Scientist: The target is a bacterial Cupin 2 conserved barrel domain protein.

Target sequence: MTDWSNKMIEETIHRRGTTVVRRPVLAPGEAMRWHRDPYHRVSVIFKGDVLAIEYRDVLPRKHISVTPRQVDWDEPSDRIHRAVNVGDGPYEEITVFFLAHPDDVPQPDAP

Starting nanobody sequence: EVQLVESGGGLVQAGGSLRLSCAASGFTVSSVSMGWYRQAPGKQRVVVASILKTGDTVYPDSVKGRFTISRDNAKNTVYLQMNSLKPEDTAVYYCAKDTNSNRNLEFHWGQGTQVTVSS

Structure prediction before any mutation:
């Protein structure tokens, strides 16, 4: 049986100079990849209810509310983490990253 | 300065109840997600209840139906009502705040309050 799914979508939808816009989409239970966020970013939530934020170190997971039209400012951090959609419906955001240099990777994967 | 002060822990028989309180200062409890966490000896600290800015609550299966998080915005205080307590609920319980306005990577913790459930 072939199991094909579009549960996790990550896409860069705009890039100009040091500004990058990405659109992650998570089905219920899906997680973003483990990553760091070294740049300031602004997220606009299009769909969602609740996320779990998980950390690869000793910090415990936490839960945050996410609702349509919510706008979040997120400060840079070196901490490896990921978001998990723990709600019942799809999660979708659009996030604008403010890079230091045009060639920078906005959310580098963590080993 | 953000401060969180837990109280209400103690020794209780299995099947009993306790109510923990977390008095907050330096921020408004309704403006952020708040949580109760516990750490048993030799284990990592884990979330046992969250109350979101919306007022929605989230619980892991291990405590669902037994634990209830709530807040009193006038007193700027968050509570954890623990019913039907079991020996495996024995832990230090911590109140925690996330930072405002982001999916941030920092926690502000209280000092913790010990809960001991005797069999």
């Amino acid at each position: 049986m072939t199991d094909w799914s579009n549960k996790m979508i990550e896409e860069t939808i705009h890039r100009r100079g040091t500004t990058v816009v990405r659109r992650p989409v998570l089905a219920p239970g899906e997680a973003m990849r483990w990553h760091r966020d070294p740049y300031h970013r602004v997220s606009v939530i299009f769909k969602g209810d609740v996320l779990a934020i998980e950390y690869r170190d000793v910090l415990p997971r936490k839960h945050i509310s996410v609702t349509p039209r919510q706008v979040d400012w997120d400060e840079p951090s070196d901490r490896i983490h990921r978001a998990v959609n723990v709600g019942d419906g799809p999660y979708e955001e659009i996030t604008v990253f403010f890079l230091a240099h045009p060639d920078d990777v906005p959310q580098p994967d963590a080993p | 300065e953000v401060q969180l002060v837990e109280s209400g822990g103690g020794l209780v028989q299995a099947g009993g109840s306790l109510r923990l309180s977390c008095a907050a200062s330096g921020f408004t409890v309704s403006s952020v997600s708040m949580g109760w966490y516990r750490q048993a000896p030799g284990k990592q600290r884990v979330v046992v209840a969250s109350i979101l800015k919306t007022g929605d609550t989230v619980y892991p299966d291990s405590v669902k139906g037994r634990f209830t998080i709530s807040r009193d915005n006038a007193k700027n205080t968050v509570y954890l009502q623990m019913n039907s307590l079991k020996p495996e609920d024995t832990a230090v319980y911590y109140c925690a705040k996330d930072t405002n306005s982001n999916r941030n990577l920092e926690f502000h913790w209280g000092q913790g309050t010990q809960v001991t459930v005797s069999s």

All structures and binding effects here are computed, not measured.

What does the binder replacement Leu52→Ser do to binding?

Colleague: It reduces predicted binding. Leu52, in CDR2, rests against the target's Val50, His63, Ile64 and Ser65. The serine design has no reliable pose, but lost hydrophobic packing is a plausible cause. The starting design remains the incumbent.

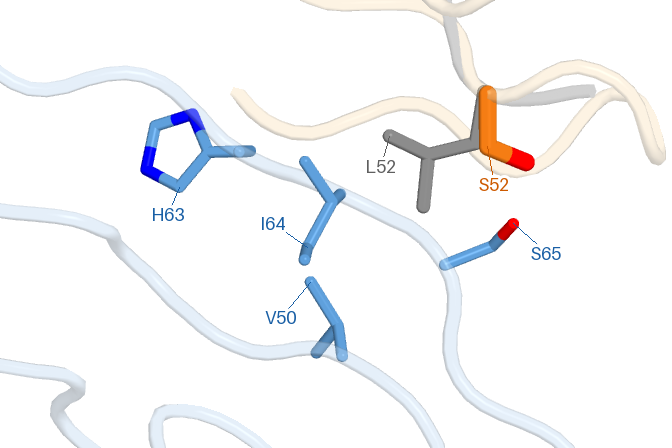
Leu52→Ser overlaid on the earlier pose, with the old side chain gray, the new one orange, and target Val50, His63, Ile64 and Ser65 blue. Dashes in these pictures mark polar contacts in a single prediction; the description keeps to bonds found in a majority of the models.

Scientist: Would Asn104→Asp tighten or loosen the grip?

Colleague: Neither, by prediction, so the incumbent stays. This CDR3 residue loses its backbone hydrogen bonds to target Tyr55 and Lys62, and binder Arg103 loses one to target Asp74. The contacts don't explain why that costs so little.

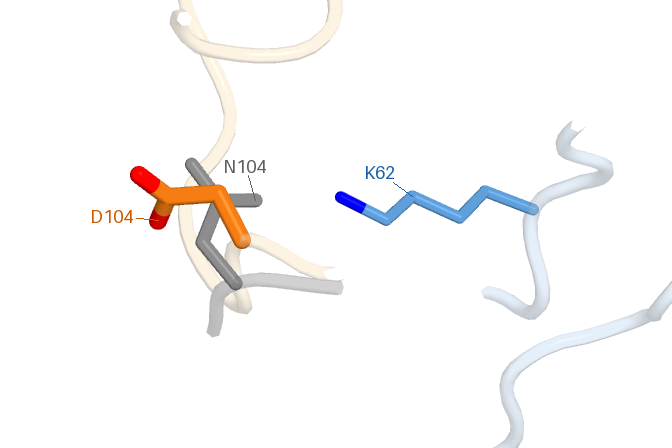
Asn104→Asp beside target Lys62.

Scientist: Do Ser50→Phe and Asp98→Gly make a better or a worse binder?

Colleague: A far worse one, as modelled. Ser50 in CDR2 hydrogen-bonds to target His63, and Asp98 in CDR3 forms a salt bridge with target Lys62. The design cannot be placed confidently. Crowding by phenylalanine, the missing charge or both could be responsible.

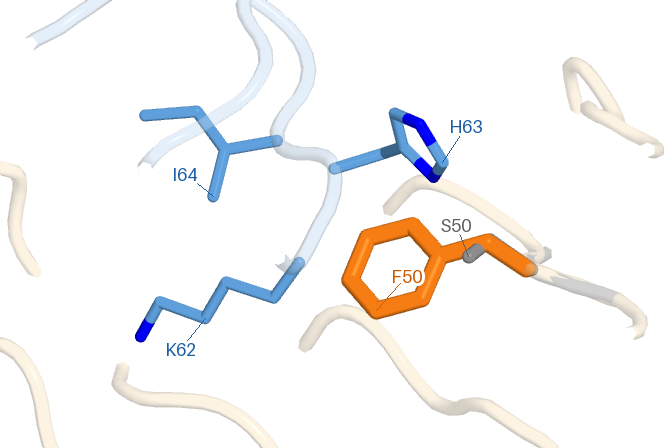
Ser50→Phe overlaid on the earlier pose, with target Lys62, His63 and Ile64.

Scientist: Would you expect Ser33→Asn to loosen the hold?

Colleague: No, it is predicted to tighten it, and this becomes the incumbent. Both residues at this CDR1 position only graze target His63, Ile64 and Ser65, so the contacts leave the gain unexplained.

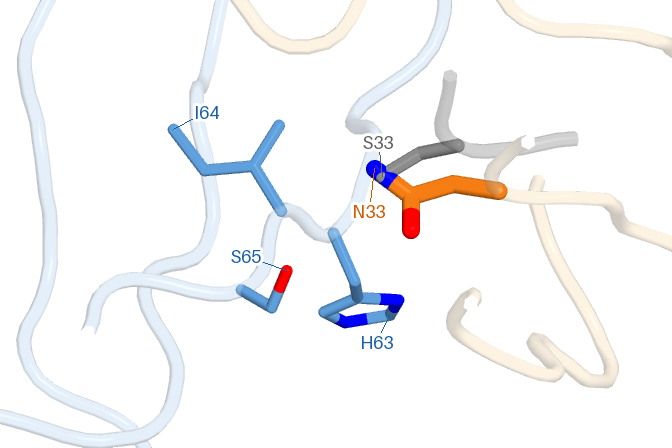
Ser33→Asn beside target His63, Ile64 and Ser65.

Scientist: Is Val58→Gln with Arg103→Val worth synthesizing for tighter binding?

Colleague: Probably not; computed binding is about unchanged, and neither is kept. In CDR2, Gln58 reaches target Val50 as well as His63. In CDR3, position 103 trades hydrogen bonds to target Tyr55 and Tyr91 and a salt bridge with Glu93 for packing against Ser77 and His81. Binder Thr99 and Asn100 also gain contacts, so the changes may cancel.

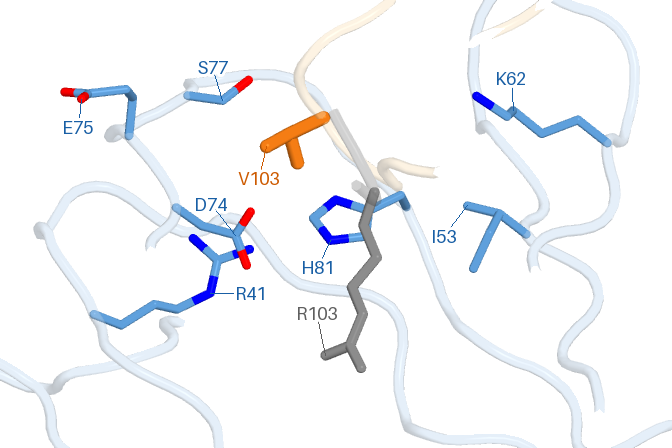
Arg103→Val among target Arg41, Ile53, Ser77 and His81.

Scientist: Summarise the binding consequence of Leu52→Gly.

Colleague: Greatly reduced binding is predicted, with no dependable pose. Glycine has no side chain to cover target Val50 and His63 through Ser65. Together with the serine result, this suggests the patch needs nonpolar bulk.

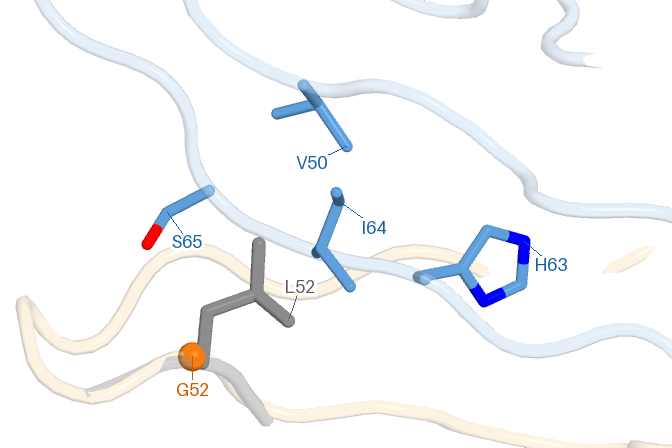
Leu52→Gly overlaid on the earlier pose, with target Val50, His63, Ile64 and Ser65.

Scientist: Would Ser50→Asn with Val58→His tighten or loosen the grip?

Colleague: Loosen it sharply, in the prediction. Both original residues lie against target His63, which also hydrogen-bonds with the serine. Two larger side chains may crowd that histidine, though the new arrangement is uncertain.

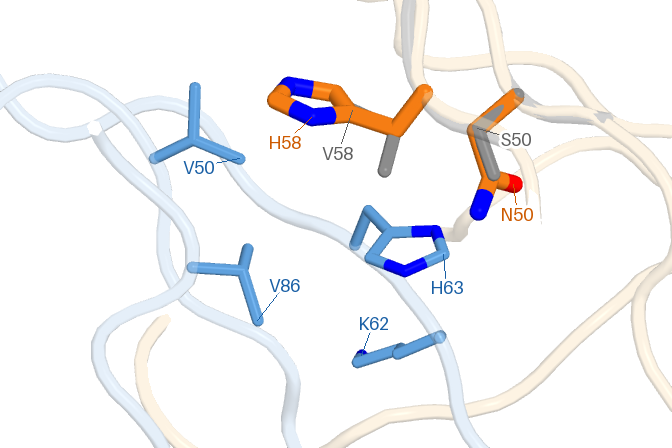
Ser50→Asn and Val58→His overlaid on the earlier pose, with target Val50, Lys62, His63 and Val86.

Scientist: Is the binder better or worse with Lys53→Thr and Asp98→Gln?

Colleague: Predicted to be worse. Position 53 in CDR2 loses a faint touch on target Ser65, and neutral Gln98 gives up the salt bridge to target Lys62. The binder shifts: its framework Val46 and Val47 meet target Asp57, while contacts with target Pro60 and His63 are lost. The bridge may help fix the pose.

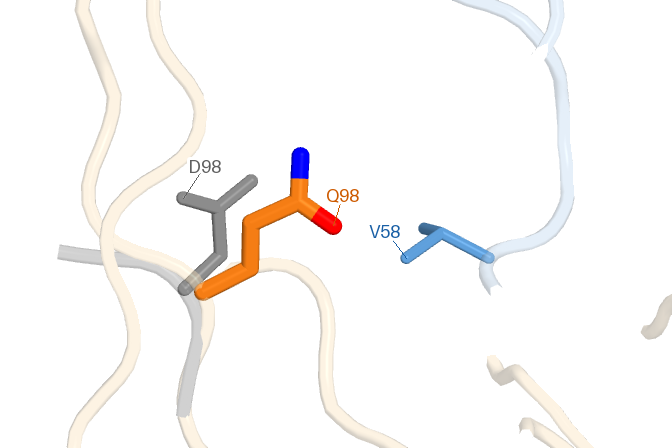
Asp98→Gln near target Val58, with the old binder overlaid on the new pose.

Scientist: Would you expect Ser50→Gly, Leu52→Val and Arg103→Lys to loosen the hold?

Colleague: Yes, the modelled hold is far looser. No trustworthy pose emerges. The smaller CDR2 residues may leave target His63 poorly covered, and lysine may not reproduce arginine's bonds to target Tyr91 and Glu93.

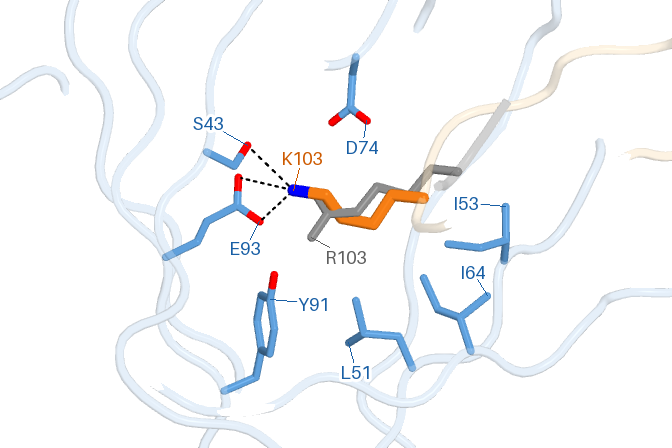
Arg103→Lys among target Ile53, Asp74, Tyr91 and Glu93.

Scientist: Is a design with Val58→Ile, Asn102→Gly and Arg103→Ser worth making?

Colleague: Likely yes; predicted binding improves, and all three enter the incumbent. The larger Ile58 packs against target Val50 as well as His63. The backbone hydrogen bond from position 102 moves from target Lys62 to Tyr55. Ser103 exchanges arginine's partners for target Arg41, and binder Asn100 gains hydrogen bonds to target Ser65. Smaller residues may let CDR3 settle differently, but no single replacement can be credited.

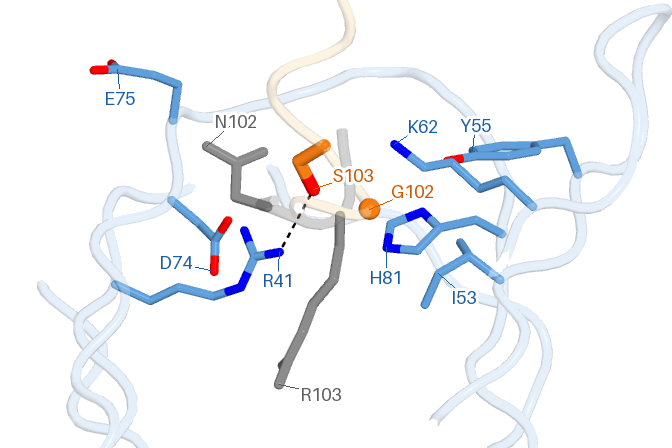
Arg103→Ser and Asn102→Gly among target Arg41, Tyr55 and Lys62.

Scientist: What is the binding consequence of Asn33→Glu?

Colleague: A large predicted loss. Asn33 only brushes target His63 and Ile64, and the glutamate design has no reliable placement, so contacts say little. Extra length or charge may fit poorly here.

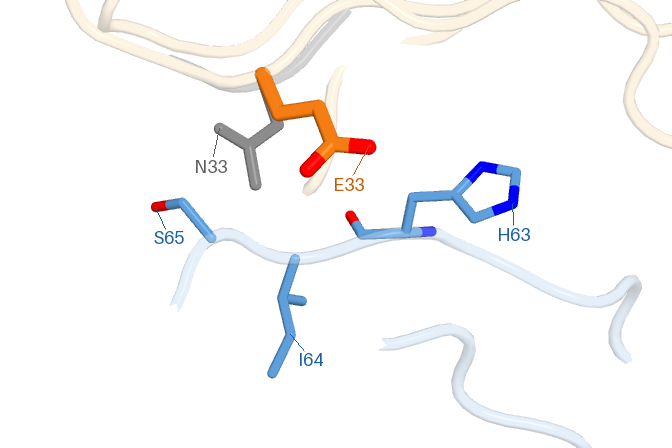
Asn33→Glu overlaid on the earlier pose, with target His63, Ile64 and Ser65.

Scientist: Would Leu52→Ser, Ile58→Tyr and Asn104→Gly tighten or loosen the grip?

Colleague: They are expected to loosen it greatly. Leu52 and Ile58 cover target Val50 and His63, while Asn104 now hydrogen-bonds to the target backbone at Trp73 and Glu75. The new pose is unresolved. Ser52 is unfavorable alone, so it probably contributes.

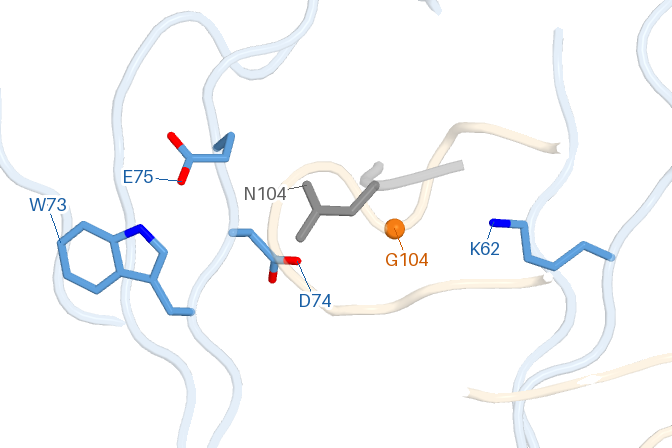
Asn104→Gly beside target Lys62, Trp73, Asp74 and Glu75.

Scientist: Do Thr99→Gln, Ser101→Met and Ser103→Tyr give a better or a worse binder?

Colleague: A much worse one, by prediction. These small CDR3 residues hydrogen-bond to target Lys62, Asp74 and Arg41. Gln99 makes no lasting contact, Met101 only slight ones, and binder Asn100 loses its bonds to target Ser65. Tyr103 packs against target Ile53 and His81, and new backbone bonds form, apparently without compensating.

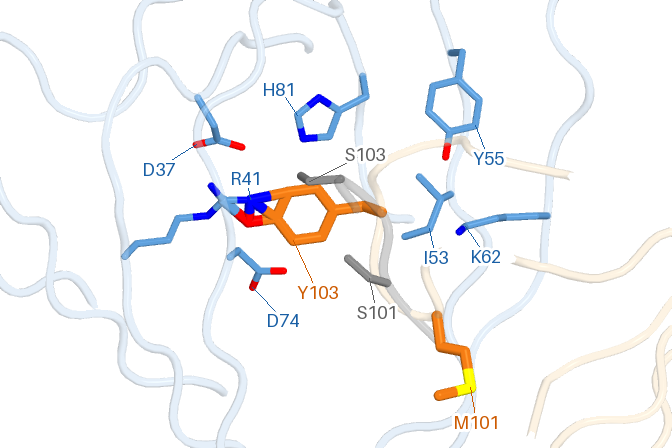
Ser103→Tyr and Ser101→Met among target Arg41, Ile53, Lys62, Asp74 and His81.

Scientist: Would you expect Asp98→Glu to loosen the hold?

Colleague: Yes, the computed hold weakens severely, with no convincing pose. Glutamate keeps the charge, so pairing with target Lys62 probably depends on aspartate's shorter reach too.

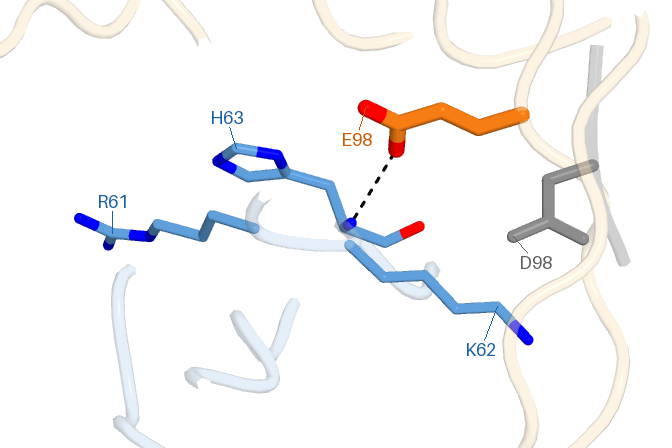
Asp98→Glu beside target Arg61, Lys62 and His63.

Scientist: Is Asp98→Ser with Gly102→Glu worth synthesizing?

Colleague: No, it is predicted to bind far worse. Serine cannot form the salt bridge to target Lys62, and glutamate adds bulk where glycine's backbone bonds to target Tyr55. Either could matter; the pose is too uncertain to tell.

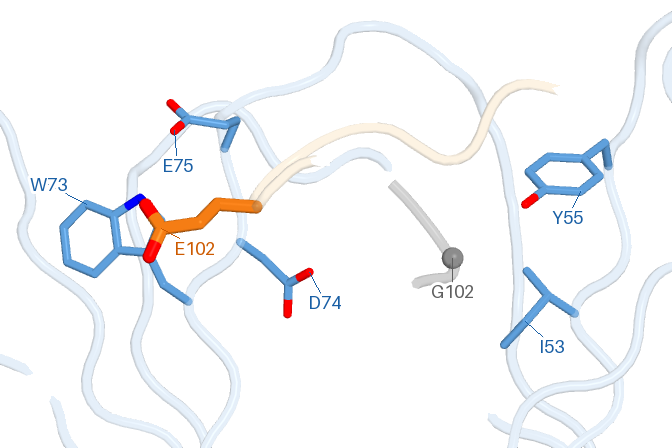
Gly102→Glu overlaid on the earlier pose, with target Ile53, Tyr55, Asp74 and Glu75.

Scientist: Summarise the effect of Asp98→Asn, Ser101→Met and Leu105→Arg.

Colleague: Much weaker predicted binding, without a settled pose. The design removes the charge facing target Lys62 and the hydroxyl bonding to target Asp74. Leu105 in CDR3 lies against target Tyr55 and Arg79, so arginine there might also be repelled.

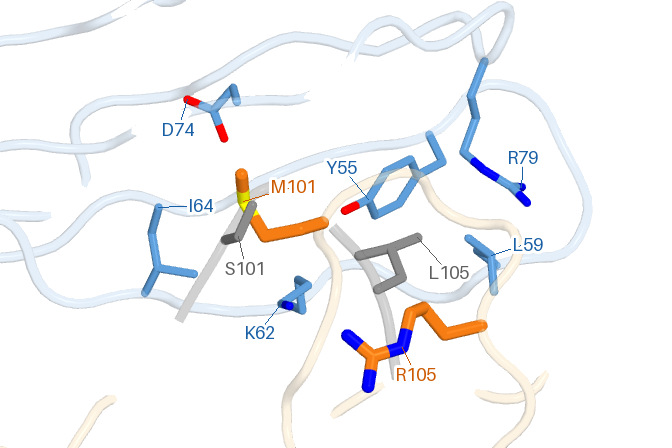
Ser101→Met and Leu105→Arg overlaid on the earlier pose, with target Tyr55, Lys62, Asp74 and Arg79.

Scientist: Would Asp56→Arg with Leu105→Pro tighten or loosen the grip?

Colleague: Tighten it, as modelled, and both join the incumbent. In CDR2, Asp56 sits near the like-charged target Asp49, whereas arginine forms a salt bridge with it. Pro105 keeps the packing against target Tyr55 and Arg79 and adds Leu59. Binder Ser103 gains a backbone bond to target Ser77, while binder Asn100 loses one of its bonds to target Ser65. Either replacement could supply the gain.

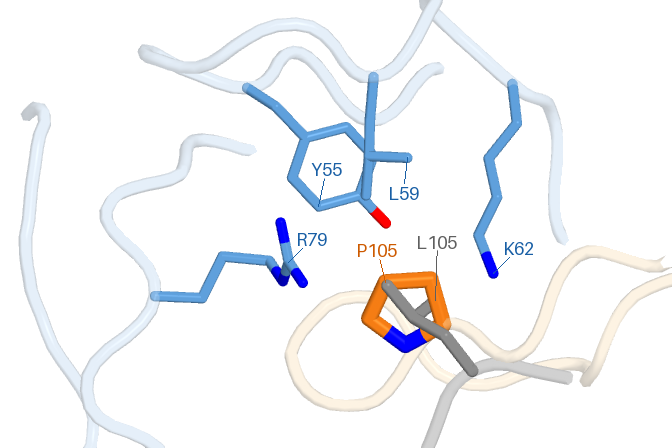
Leu105→Pro among target Tyr55, Leu59, Lys62 and Arg79.

Scientist: Do Ile58→Pro and Pro105→Asp make the binder better or worse?

Colleague: Worse, by prediction, so the incumbent stands. Pro58 still meets target Val50 and His63. Asp105 gains a salt bridge with target Arg79 but stops packing against target Tyr55. That loss, or proline straining the binder's strand, may outweigh the added contacts.

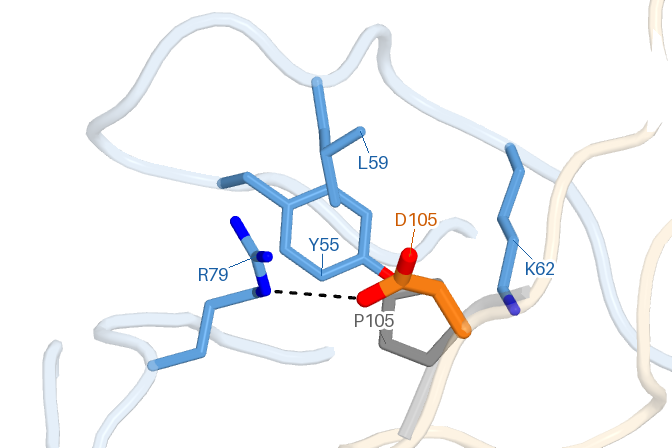
Pro105→Asp among target Tyr55, Leu59, Lys62 and Arg79.

Scientist: Which design ranks highest overall?

Colleague: The one carrying Ser33→Asn, Asp56→Arg, Val58→Ile, Asn102→Gly, Arg103→Ser and Leu105→Pro. Its predicted binding is far better than the starting design's, and its interface is modelled with confidence.

Its sequence: EVQLVESGGGLVQAGGSLRLSCAASGFTVSSVNMGWYRQAPGKQRVVVASILKTGRTIYPDSVKGRFTISRDNAKNTVYLQMNSLKPEDTAVYYCAKDTNSGSNPEFHWGQGTQVTVSS

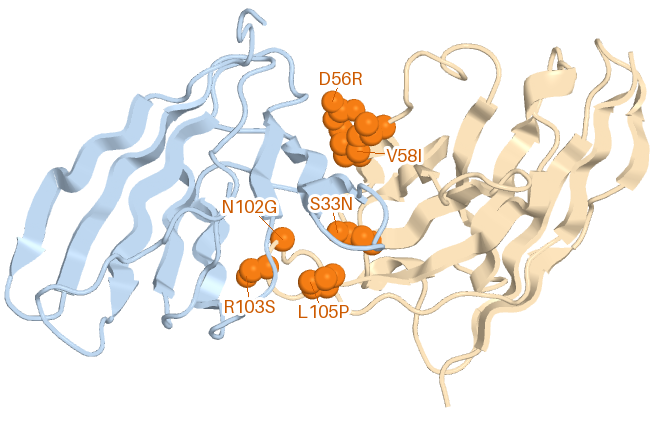
The whole complex, with the target pale blue, the binder pale orange and side chains that differ from the start as orange spheres.

Scientist: What does this target want from a binder?

Colleague: The predictions favor a close fit along the target's Leu59 to Ser65. The clearest binder requirements, each supported by single replacements, are hydrophobic Leu52 over target His63 to Ser65 and short, acidic Asp98 against target Lys62. Asparagine is also preferred at binder position 33. The binder's aromatic Tyr37, Phe107 and Trp109 surround target Pro60, though no design varies them.

Combined replacements give less direct support for small, polar Ser50 and nonpolar Ile58 around target His63, and for positive Arg56 opposite target Asp49. In CDR3 they favor small hydrogen-bonding residues at 99, 101 and 103, glycine at 102, and nonpolar Pro105 against target Tyr55 and Leu59.

The predictions argue against shrinking binder residue 52, replacing Asp98 even with glutamate, or putting glutamate at 33, and more tentatively against adding bulk at 50 or across 99 to 103.